User: How does a nanobody cover a surface where aromatic side chains on strands lie between polar loops and a helix that is partly greasy and partly acidic? That is the problem posed by this site on an immunity protein 35 domain-containing protein from a Pseudonocardiaceae bacterium.

The target, possibly a single domain of that protein, is: MNLHVLDETLRRLGIPTTLVSLGSGVDSAWCVVPADSGSWEVYWLSQGTTYSHVVLDDEPTACYCLLGKLVYDQVLAGEFELPG

The starting nanobody is: DVQLVESGGGLVHPGGSLRLSCAASGRTFLINIMGWFRQAPGKDREFVAAIRWNSGRTYYADSVQGRFTISRDNDKNSVYLQMNSLKPEDTAVYYCAASFFPKFSPDEGLYAYWGRGTQVTVSS

A model of the two together, with the target as the first chain:
């Protein structure tokens, strides 16, 4: 699992990629970014502030973390309005 | 990307009622939470009420619980705030706000889109 595989997986699941930023921080999105220590960060960015911020050991772990969050949110939030 | 337009503000006597409306346009299919905040003169902006778009679950500040009711109309991309038993302390500019964040929070920092506000004045 890496950023490229994560991006493809989200597209196949019909999860909007406009809410996700892979590799950099973008406002009003879930972000998965590398950190200076070789670790990886996952957070929601809003108006310069990070929310639900976690630091993870490596890229695969960060990708699985965000995938899990997004899939779970889609199931709970969009149960009657899921795409496809 | 999202535009919000409030309406329904005005002047009412204590104990009266008002209904605020907020119409959303633009990329509205990404909205998870819509809500109302208010700002009284000389005070910080504070959370009033919110509704989860897909489920209709509602959230209220303690100060308005039981007096205010938030509702939605998905067909019109609109939310409403029914304000009953109004008090002078409810006097404020009321702002409609929208968030793409998937969970409810009273933190205004999570609401990226805001209306211009509508004045509500409760006075004898």
């Amino acid at each position: 699992m890496n950023l490229h595989v994560l991006d493809e997986t989200l597209r196949r699941l019909g999860i909007p990629t406009t809410l996700v930023s892979l590799g950099s921080g973008v406002d009003s999105a879930w972000c998965v970014v590398p950190a200076d220590s070789g670790s990886w960060e996952v957070y929601w960015l809003s108006q310069g502030t990070t929310y639900s911020h976690v630091v993870l050991d490596d890229e695969p772990t960060a990708c699985y973390c965000l995938l899990g969050k997004l899939v779970y949110d889609q199931v709970l939030a969009g149960e009657f309005e899921l795409p496809g | 990307d999202v535009q919000l337009v409030e309406s329904g503000g005005g002047l009412v006597h204590p104990g009266g009622s008002l209904r605020l409306s907020c119409a959303a346009s633009g990329r509205t299919f990404l909205i998870n939470i819509m809500g109302w905040f208010r700002q009284a003169p000389g005070k910080d902006r504070e959370f009033v009420a919110a509704i989860r778009w897909n489920s209709g679950r509602t959230y209220y500040a303690d100060s308005v619980q039981g007096r205010f009711t938030i509702s939605r109309d998905n067909d019109k991309n609109s939310v409403y705030l029914q304000m009953n038993s109004l008090k002078p302390e409810d006097t404020a500019v009321y702002y409609c706000a929208a968030s793409f964040f998937p969970k409810f929070s009273p933190d205004e920092g999570l609401y990226a889109y805001w209306g211009r506000g509508t004045q509500v004045t409760v006075s004898s």

Advisor: It has to bury nonpolar surface while giving polar groups suitable partners. The structures and binding effects that follow may be plausible, but all are computed and none is measured. Numbering runs sequentially along each chain, without an antibody scheme. Each trial is compared with the baseline, the best design up to that point.

User: The first trial is L30Q+N54I+P102R. In CDR1, L30 rests on target L19. In CDR2, N54 hydrogen-bonds to the backbone of target A77, and in CDR3, P102 lies against target D73.

Advisor: The combination is predicted to be damaging. No reliable pose emerges, so the new contacts are unknown. Arginine might seem a natural partner for an aspartate, but it also removes proline's constraint on the loop, and its effect cannot be separated from the others.

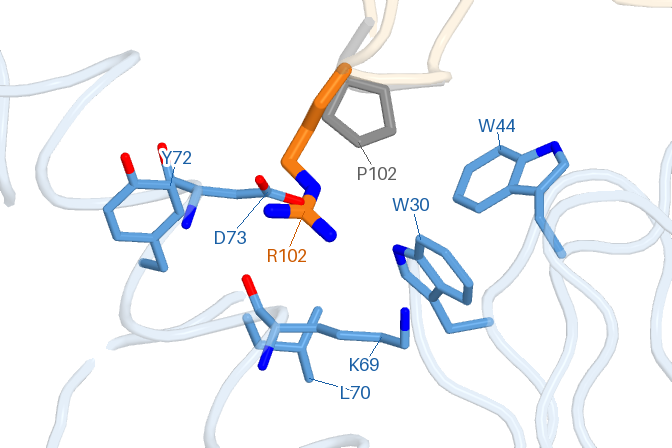
P102R is overlaid on the baseline pose near target W30, Y72 and D73, with the old side chain gray, the new one orange and target residues blue. In every panel, a dashed line is a polar contact in that particular model; the text counts only contacts that most of the models share.

User: What about L30S+Y111N? L30 touches target L19, and the backbone of Y111, in CDR3, bonds to target Q47.

Advisor: This variant is less likely to bind, by the model, and its placement is uncertain. Asparagine could make the same backbone bond, so the tyrosine ring may help support the loop, or serine may cover target L19 too poorly.

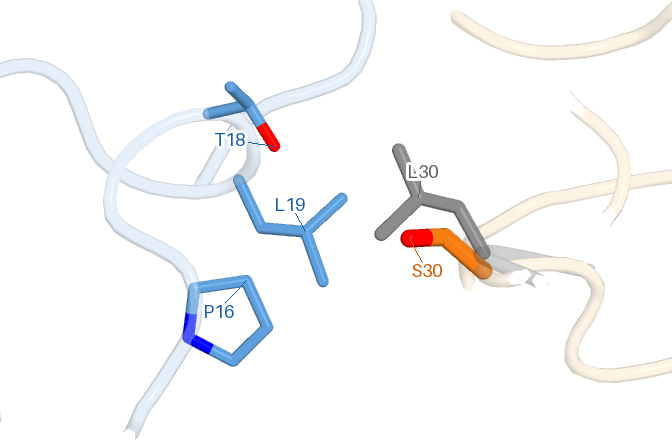
L30S is laid onto the baseline pose beside target P16, T18 and L19.

User: And L30D+N54L, replacing the residues that meet target L19 and the backbone of target A77?

Advisor: The pair is predicted to be tolerated, with about the same result as the baseline, which stays. D30 still touches target L19 and adds a hydrogen bond to target T18, while L54 trades its bond for packing against target A77. Gains and losses may cancel. Position 30 apparently need not be hydrophobic.

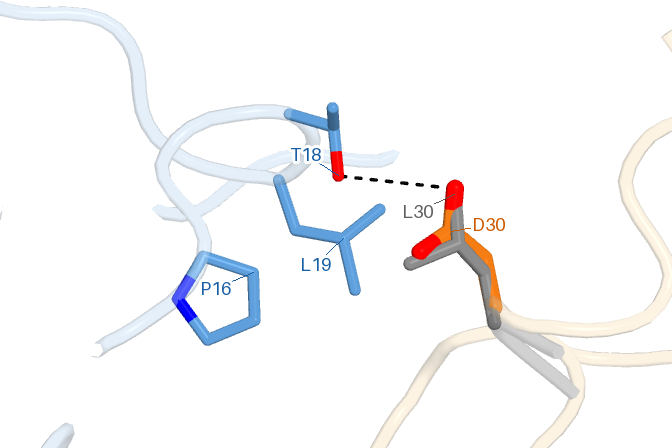
L30D is shown with target P16, T18 and L19.

User: Next is N32R+S55G. Neither N32 in CDR1 nor S55 in CDR2 has a steady contact with the target.

Advisor: Predicted affinity increases, and both replacements enter the baseline. R32 lies against target D73 and forms a salt bridge with it, while G55 makes no lasting contact. Binder F101 gains target Y51 and S52, and binder N54 swaps its bond to target A77 for packing on L76. Binder P102 loses target D73. A long, positive side chain reaching the helix's acid is the likeliest explanation, though glycine could help by relaxing CDR2.

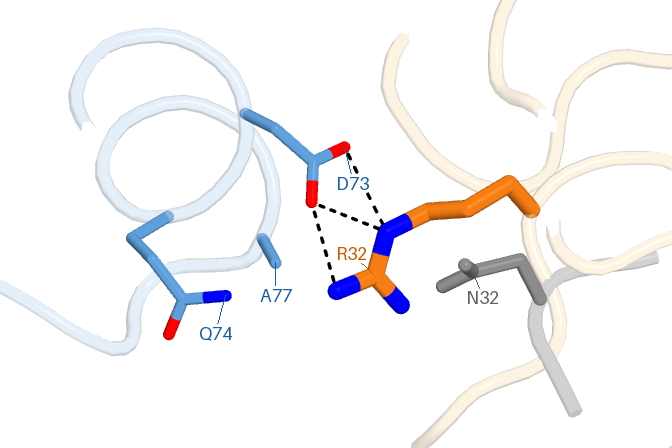
N32R is shown with target D73, Q74 and A77.

User: How does M34I+F100L+K103F fare? M34 in CDR1 has no steady target contact. In CDR3, F100 sits on target L19 and W44, and K103 only grazes target S52.

Advisor: The set is predicted to be advantageous, and all three are carried forward. I34 stays out of the interface, L100 keeps the phenylalanine's partners, and F103 settles against Y72 and L76 on the target helix. Binder R32 adds target A77 and binder P102 regains target D73, although binder N54 stops packing on target L76 and backbone bonds from binder L110 and Y111 drop out. A ring covering the helix's nonpolar face plausibly outweighs those losses, but its share is not isolated.

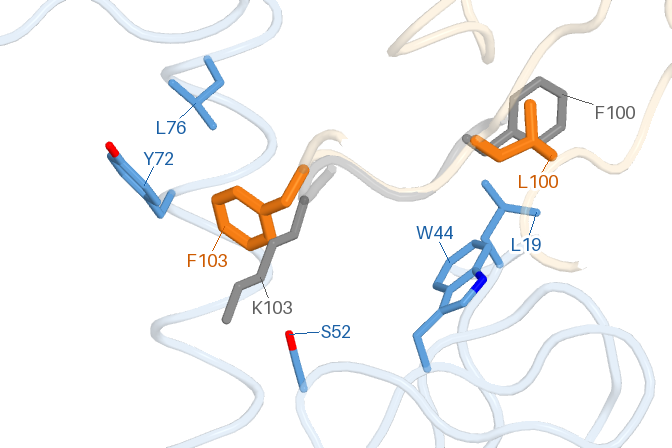
F100L and K103F are shown with target L19, W44, S52, Y72 and L76.

User: Consider L100I+F101Y. L100 contacts target L19 and W44, and F101 nestles among target W30, W44, Y51 and S52.

Advisor: Predicted affinity decreases sharply. Yet I100 keeps the same partners, and Y101 retains the aromatic neighbors while hydrogen-bonding to target S52. Binder F103 even gains target W30. The contacts do not explain the drop. Burying a hydroxyl may cost more than its bond repays, or isoleucine's branching near the backbone may strain the loop.

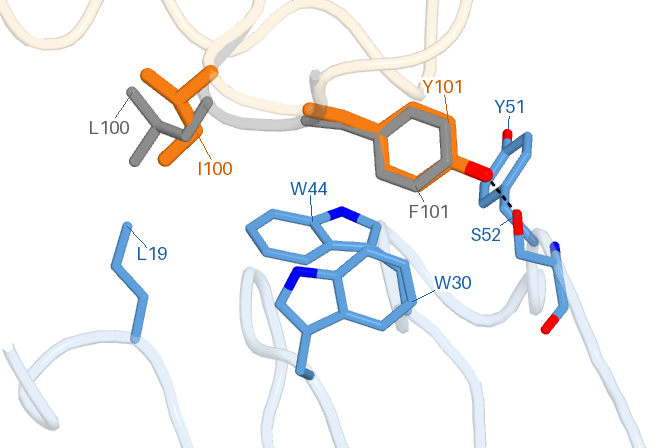
F101Y and L100I are shown with target L19, W30, W44, Y51 and S52.

User: What happens with R52K+G109M? R52 in CDR2 brushes target L76, and the backbone of G109 in CDR3 bonds to target S46 and Q47.

Advisor: The model makes this design less likely to bind. K52 has no steady contact. M109 keeps the backbone bonds and leans on target Q47, and binder residues 110 and 111 gain backbone bonds. However, binder R32 loses target A77 and binder F103 loses target Y72, so the gains along the strands may come at the helix's expense.

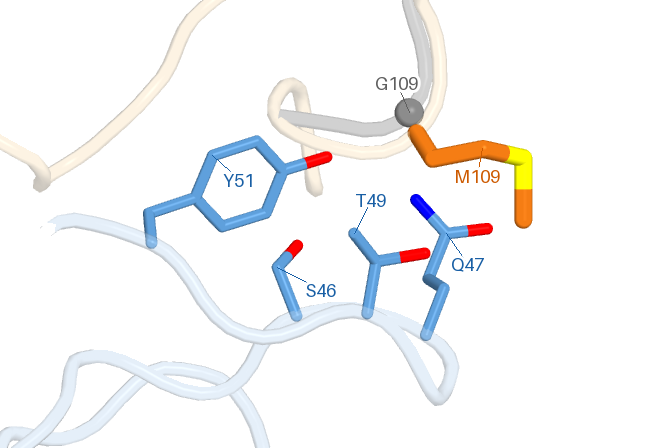
G109M is shown with target S46, Q47, T49 and Y51.

User: Then comes L100M+P102V+E108D, all in CDR3. L100 meets target L19 and W44, P102 meets target W30 and D73, and E108 hardly reaches target Q47.

Advisor: These are predicted to be severely damaging, and the complex has no dependable pose. Although they look conservative, methionine and valine both allow more movement than the residues they replace, which could loosen the loop.

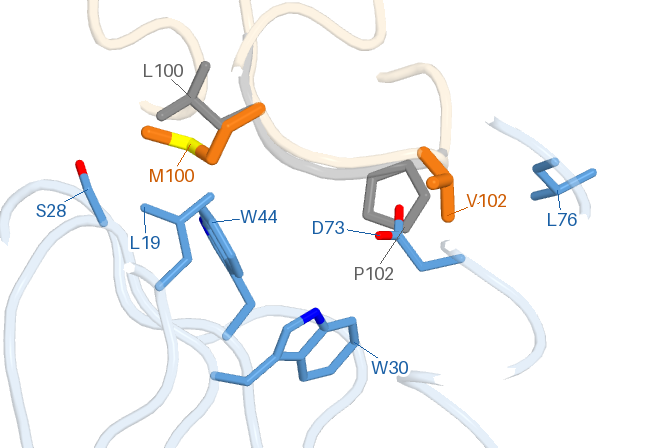
P102V and L100M are overlaid on the baseline pose near target L19, W30, W44 and D73.

User: What of R32N+L110I? R32 pairs with target D73 and touches target A77, while L110 in CDR3 rests on target Y51.

Advisor: Predicted affinity decreases greatly. N32 makes no steady contact, whereas I110 still touches target Y51. Binder Y111 recovers its bond to target Q47, but binder N54 loses a bond to the backbone of target L76, and binder F101 loses target S52. This fits an important role for the salt bridge, though isoleucine may also cost something.

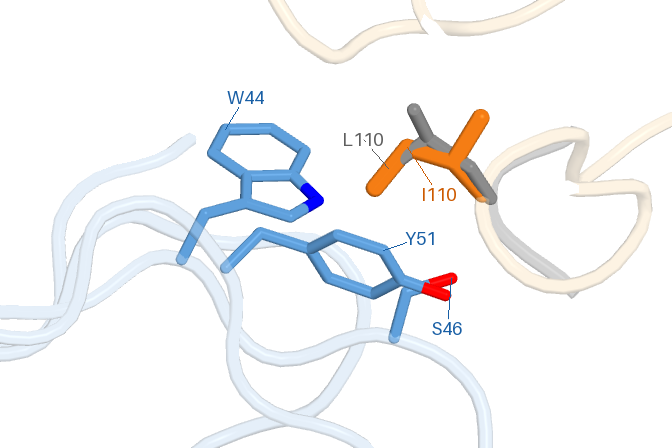
L110I is shown with target W44, S46 and Y51.

User: Suppose the replacements are F101W+L110F. F101 lies among target W30, W44, Y51 and S52, and L110 also contacts target Y51.

Advisor: The variant is far less likely to bind, by the model, which cannot place it with confidence. Enlarging two side chains that share the same target tyrosine may overcrowd this patch.

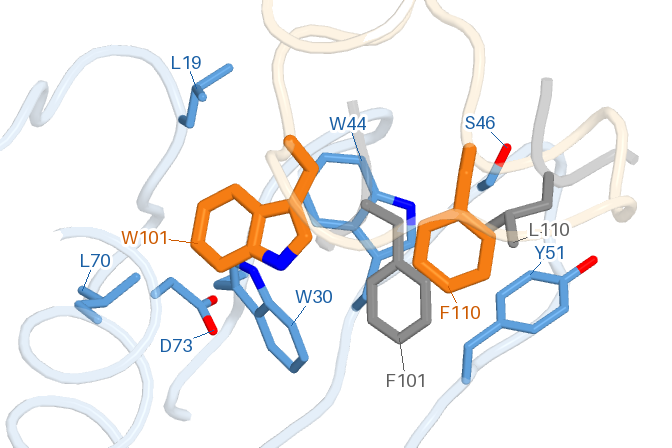
F101W and L110F are shown with target W30, W44, S46 and Y51.

User: And F101L+E108L+A112T? F101 has those same partners, while E108 and A112, also in CDR3, only skim target Q47 and S28, respectively.

Advisor: Here the predicted damage is large, and no trustworthy pose results. Since the other two positions contribute little contact, suspicion falls on position 101, where leucine lacks a flat face to present to the target's rings.

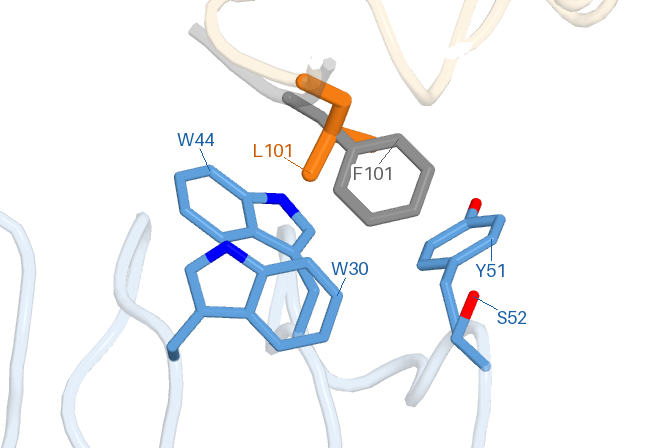
F101L is shown with target W30, W44, Y51 and S52.

User: How about F29S+G109P? F29 in CDR1 has no steady target contact, and G109 uses its backbone to bond to target S46 and Q47.

Advisor: This design is more likely to bind, by the model, and becomes the baseline. S29 remains off the interface. P109 keeps the backbone bonds, presumably through its carbonyl, since proline has no amide hydrogen. Backbone bonds return between binder L110 and target Y51, and between binder Y111 and target Q47. Those also appear with R52K+G109M, so they cannot be the whole explanation. Proline may hold the loop in its bound shape, and an indirect contribution from S29 remains possible.

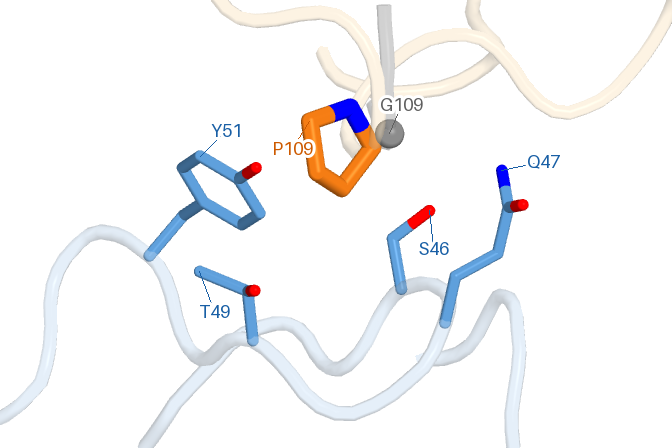
G109P is shown with target S46, Q47, T49 and Y51.

User: The next trial is L100G+P109G. L100 covers target L19 and W44, and P109 bonds to target S46 and Q47.

Advisor: Predicted affinity decreases. G100 scarcely reaches the leucine's partners, and binder P102 loses target D73. G109 keeps the backbone bonds, and binder L110 adds one to target S46. Lost nonpolar burial and a floppier loop are both reasonable causes.

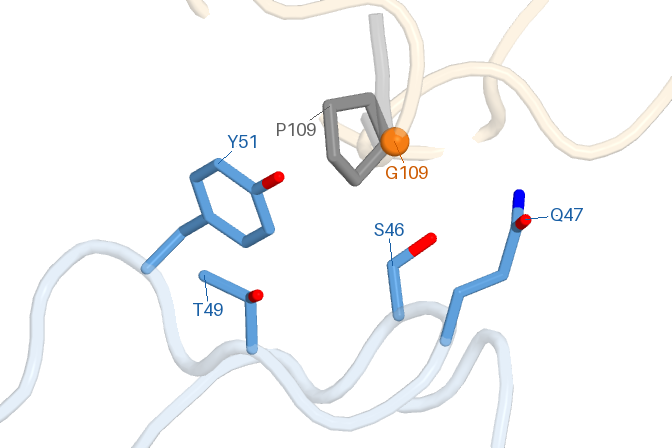
P109G is shown with target S46, Q47, T49 and Y51.

User: What does F103W+D107T+L110Y do? F103 lies on target Y72 and L76. D107, in CDR3, and L110 both pack against target Y51 and hydrogen-bond to it, L110 through its backbone.

Advisor: It is predicted to be highly damaging, with the binding geometry left unresolved. The larger rings may not fit, and threonine may not reproduce the aspartate's bond, so both the helix and strand contacts could suffer.

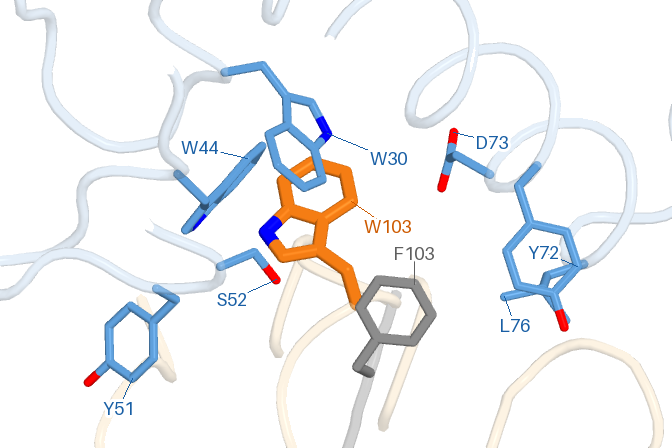
F103W is laid onto the baseline pose near target W30, Y72, D73 and L76.

User: Take N54K+L100N+P109G. N54 bonds to the backbone of target L76 and touches target A77. L100 meets target L19 and W44, and P109 bonds to target S46 and Q47.

Advisor: The model rates binding as much less likely. K54 makes only glancing contact with the helix, N100 keeps target W44 but loses L19, and G109 retains its bonds. Binder F103 gains target W30 but loses L76, binder F101 loses target S52, and binder L110 loses its bond to target Y51. A polar amide in a greasy spot and a weaker hold on the helix probably add up.

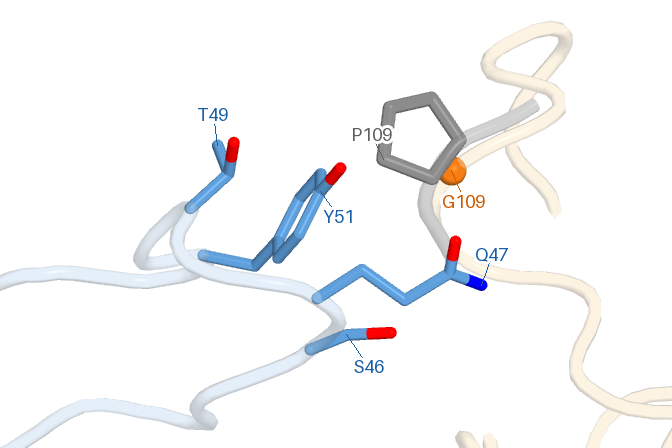
P109G is shown beside target S46, Q47, T49 and Y51.

User: And R52H+D107M+L110I? R52 just reaches target L76, while D107 and L110 each bond to and pack against target Y51.

Advisor: Predicted affinity decreases steeply, and the nanobody adopts a different pose. H52 and M107 have no steady contacts, and I110 touches target W44 and Y51 without the backbone bond. Methionine cannot replace the carboxylate's hydrogen bond, which may help fix the binder's orientation.

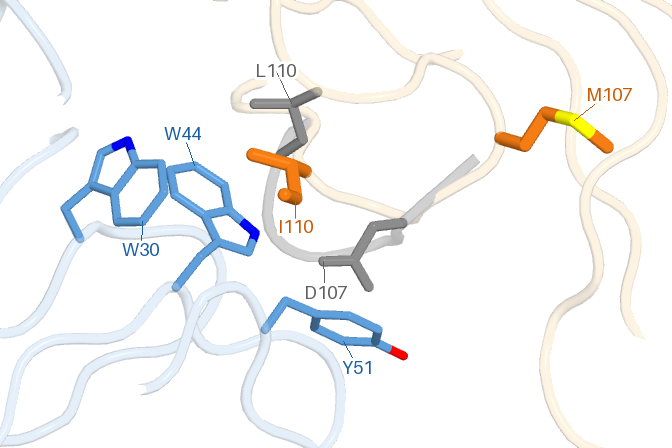
L110I and D107M are shown with target W30, W44 and Y51, with the old binder laid onto the new pose.

User: What about F101Y+E108R? F101 contacts target W30, W44, Y51 and S52, and E108 grazes target Q47.

Advisor: The pair is predicted to be very damaging, and the pose is in doubt. Tyrosine at 101 now features in two large losses with different companions, suggesting that its hydroxyl is unwelcome. The charge reversal at 108 could contribute too.

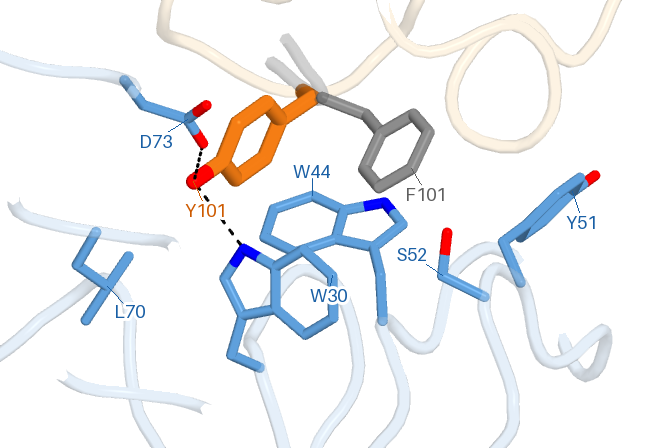
F101Y is shown with target W30, W44, Y51 and S52.

User: How does D107W+P109Q+L110F compare? D107 and L110 hold target Y51, and P109 bonds to target S46 and Q47.

Advisor: It is much less likely to bind, by the model, and no convincing arrangement emerges. It puts bulky rings around target Y51 while removing the carboxylate and the proline, any of which could disrupt this stretch.

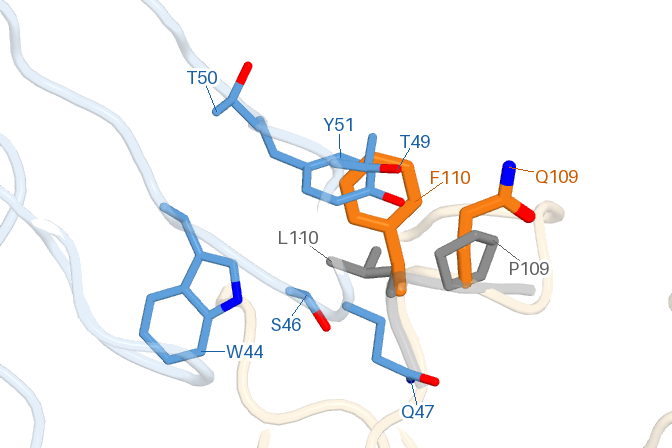
P109Q and L110F are overlaid on the baseline pose near target W44, S46, Q47 and Y51.

User: And L100K+L110I? L100 sits against target L19 and W44, and L110 packs on and bonds to target Y51.

Advisor: Predicted affinity decreases by a wide margin, without a credible pose. Lysine would bring a charge to a nonpolar patch. Isoleucine at 110 also recurs in large losses, so neither can be blamed alone.

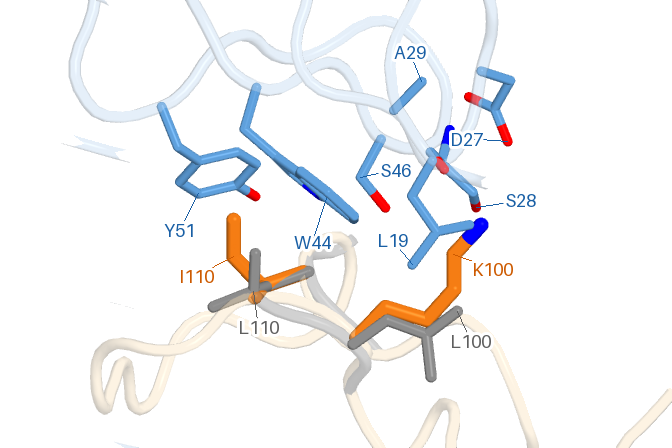
L110I and L100K are laid onto the baseline pose near target L19, W44, S46 and Y51.

User: Which design comes out best overall?

Advisor: The one carrying F29S+N32R+M34I+S55G+F100L+K103F+G109P. It is predicted to bind far better than the start, with moderate confidence in the modelled interface.

Its sequence is: DVQLVESGGGLVHPGGSLRLSCAASGRTSLIRIIGWFRQAPGKDREFVAAIRWNGGRTYYADSVQGRFTISRDNDKNSVYLQMNSLKPEDTAVYYCAASLFPFFSPDEPLYAYWGRGTQVTVSS

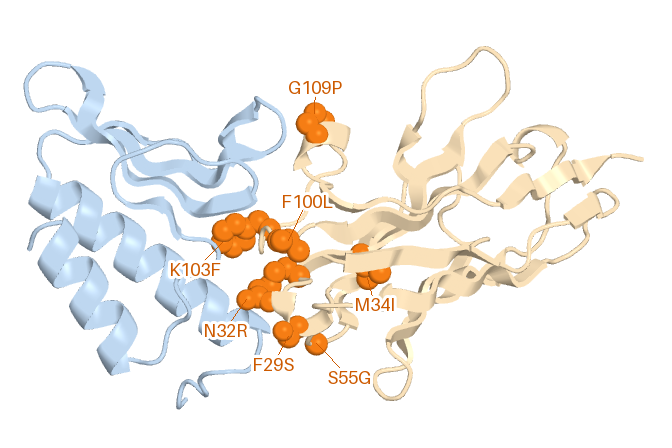
The final complex is shown with the target pale blue, the binder pale orange and side chains that differ from the start as orange spheres.

User: So what does this target want from a binder?

Advisor: The predictions favor a CDR3 that spans the aromatic strands and the helix. On the strands, they favor leucine at 100 against target L19 and W44, and phenylalanine at 101 among target W30, W44 and Y51. Toward the helix, they favor proline at 102 beside target W30 and D73, phenylalanine at 103 on target Y72 and L76, arginine at 32 paired with target D73, and asparagine at 54 bonding to the backbone of target L76. Aspartate at 107 and leucine at 110 hold target Y51, while proline at 109 and the backbone at 111 supply bonds around target S46 and Q47.

The predictions argue against glycine or polar side chains at 100, a hydroxyl or a change of size at 101, loss of the charges at 32 or 107, and isoleucine or rings at 110. Every trial combines replacements, so these preferences are inferences. Across them, a snug fit and a well-held loop appear to matter more than extra bulk or extra hydrogen bonds.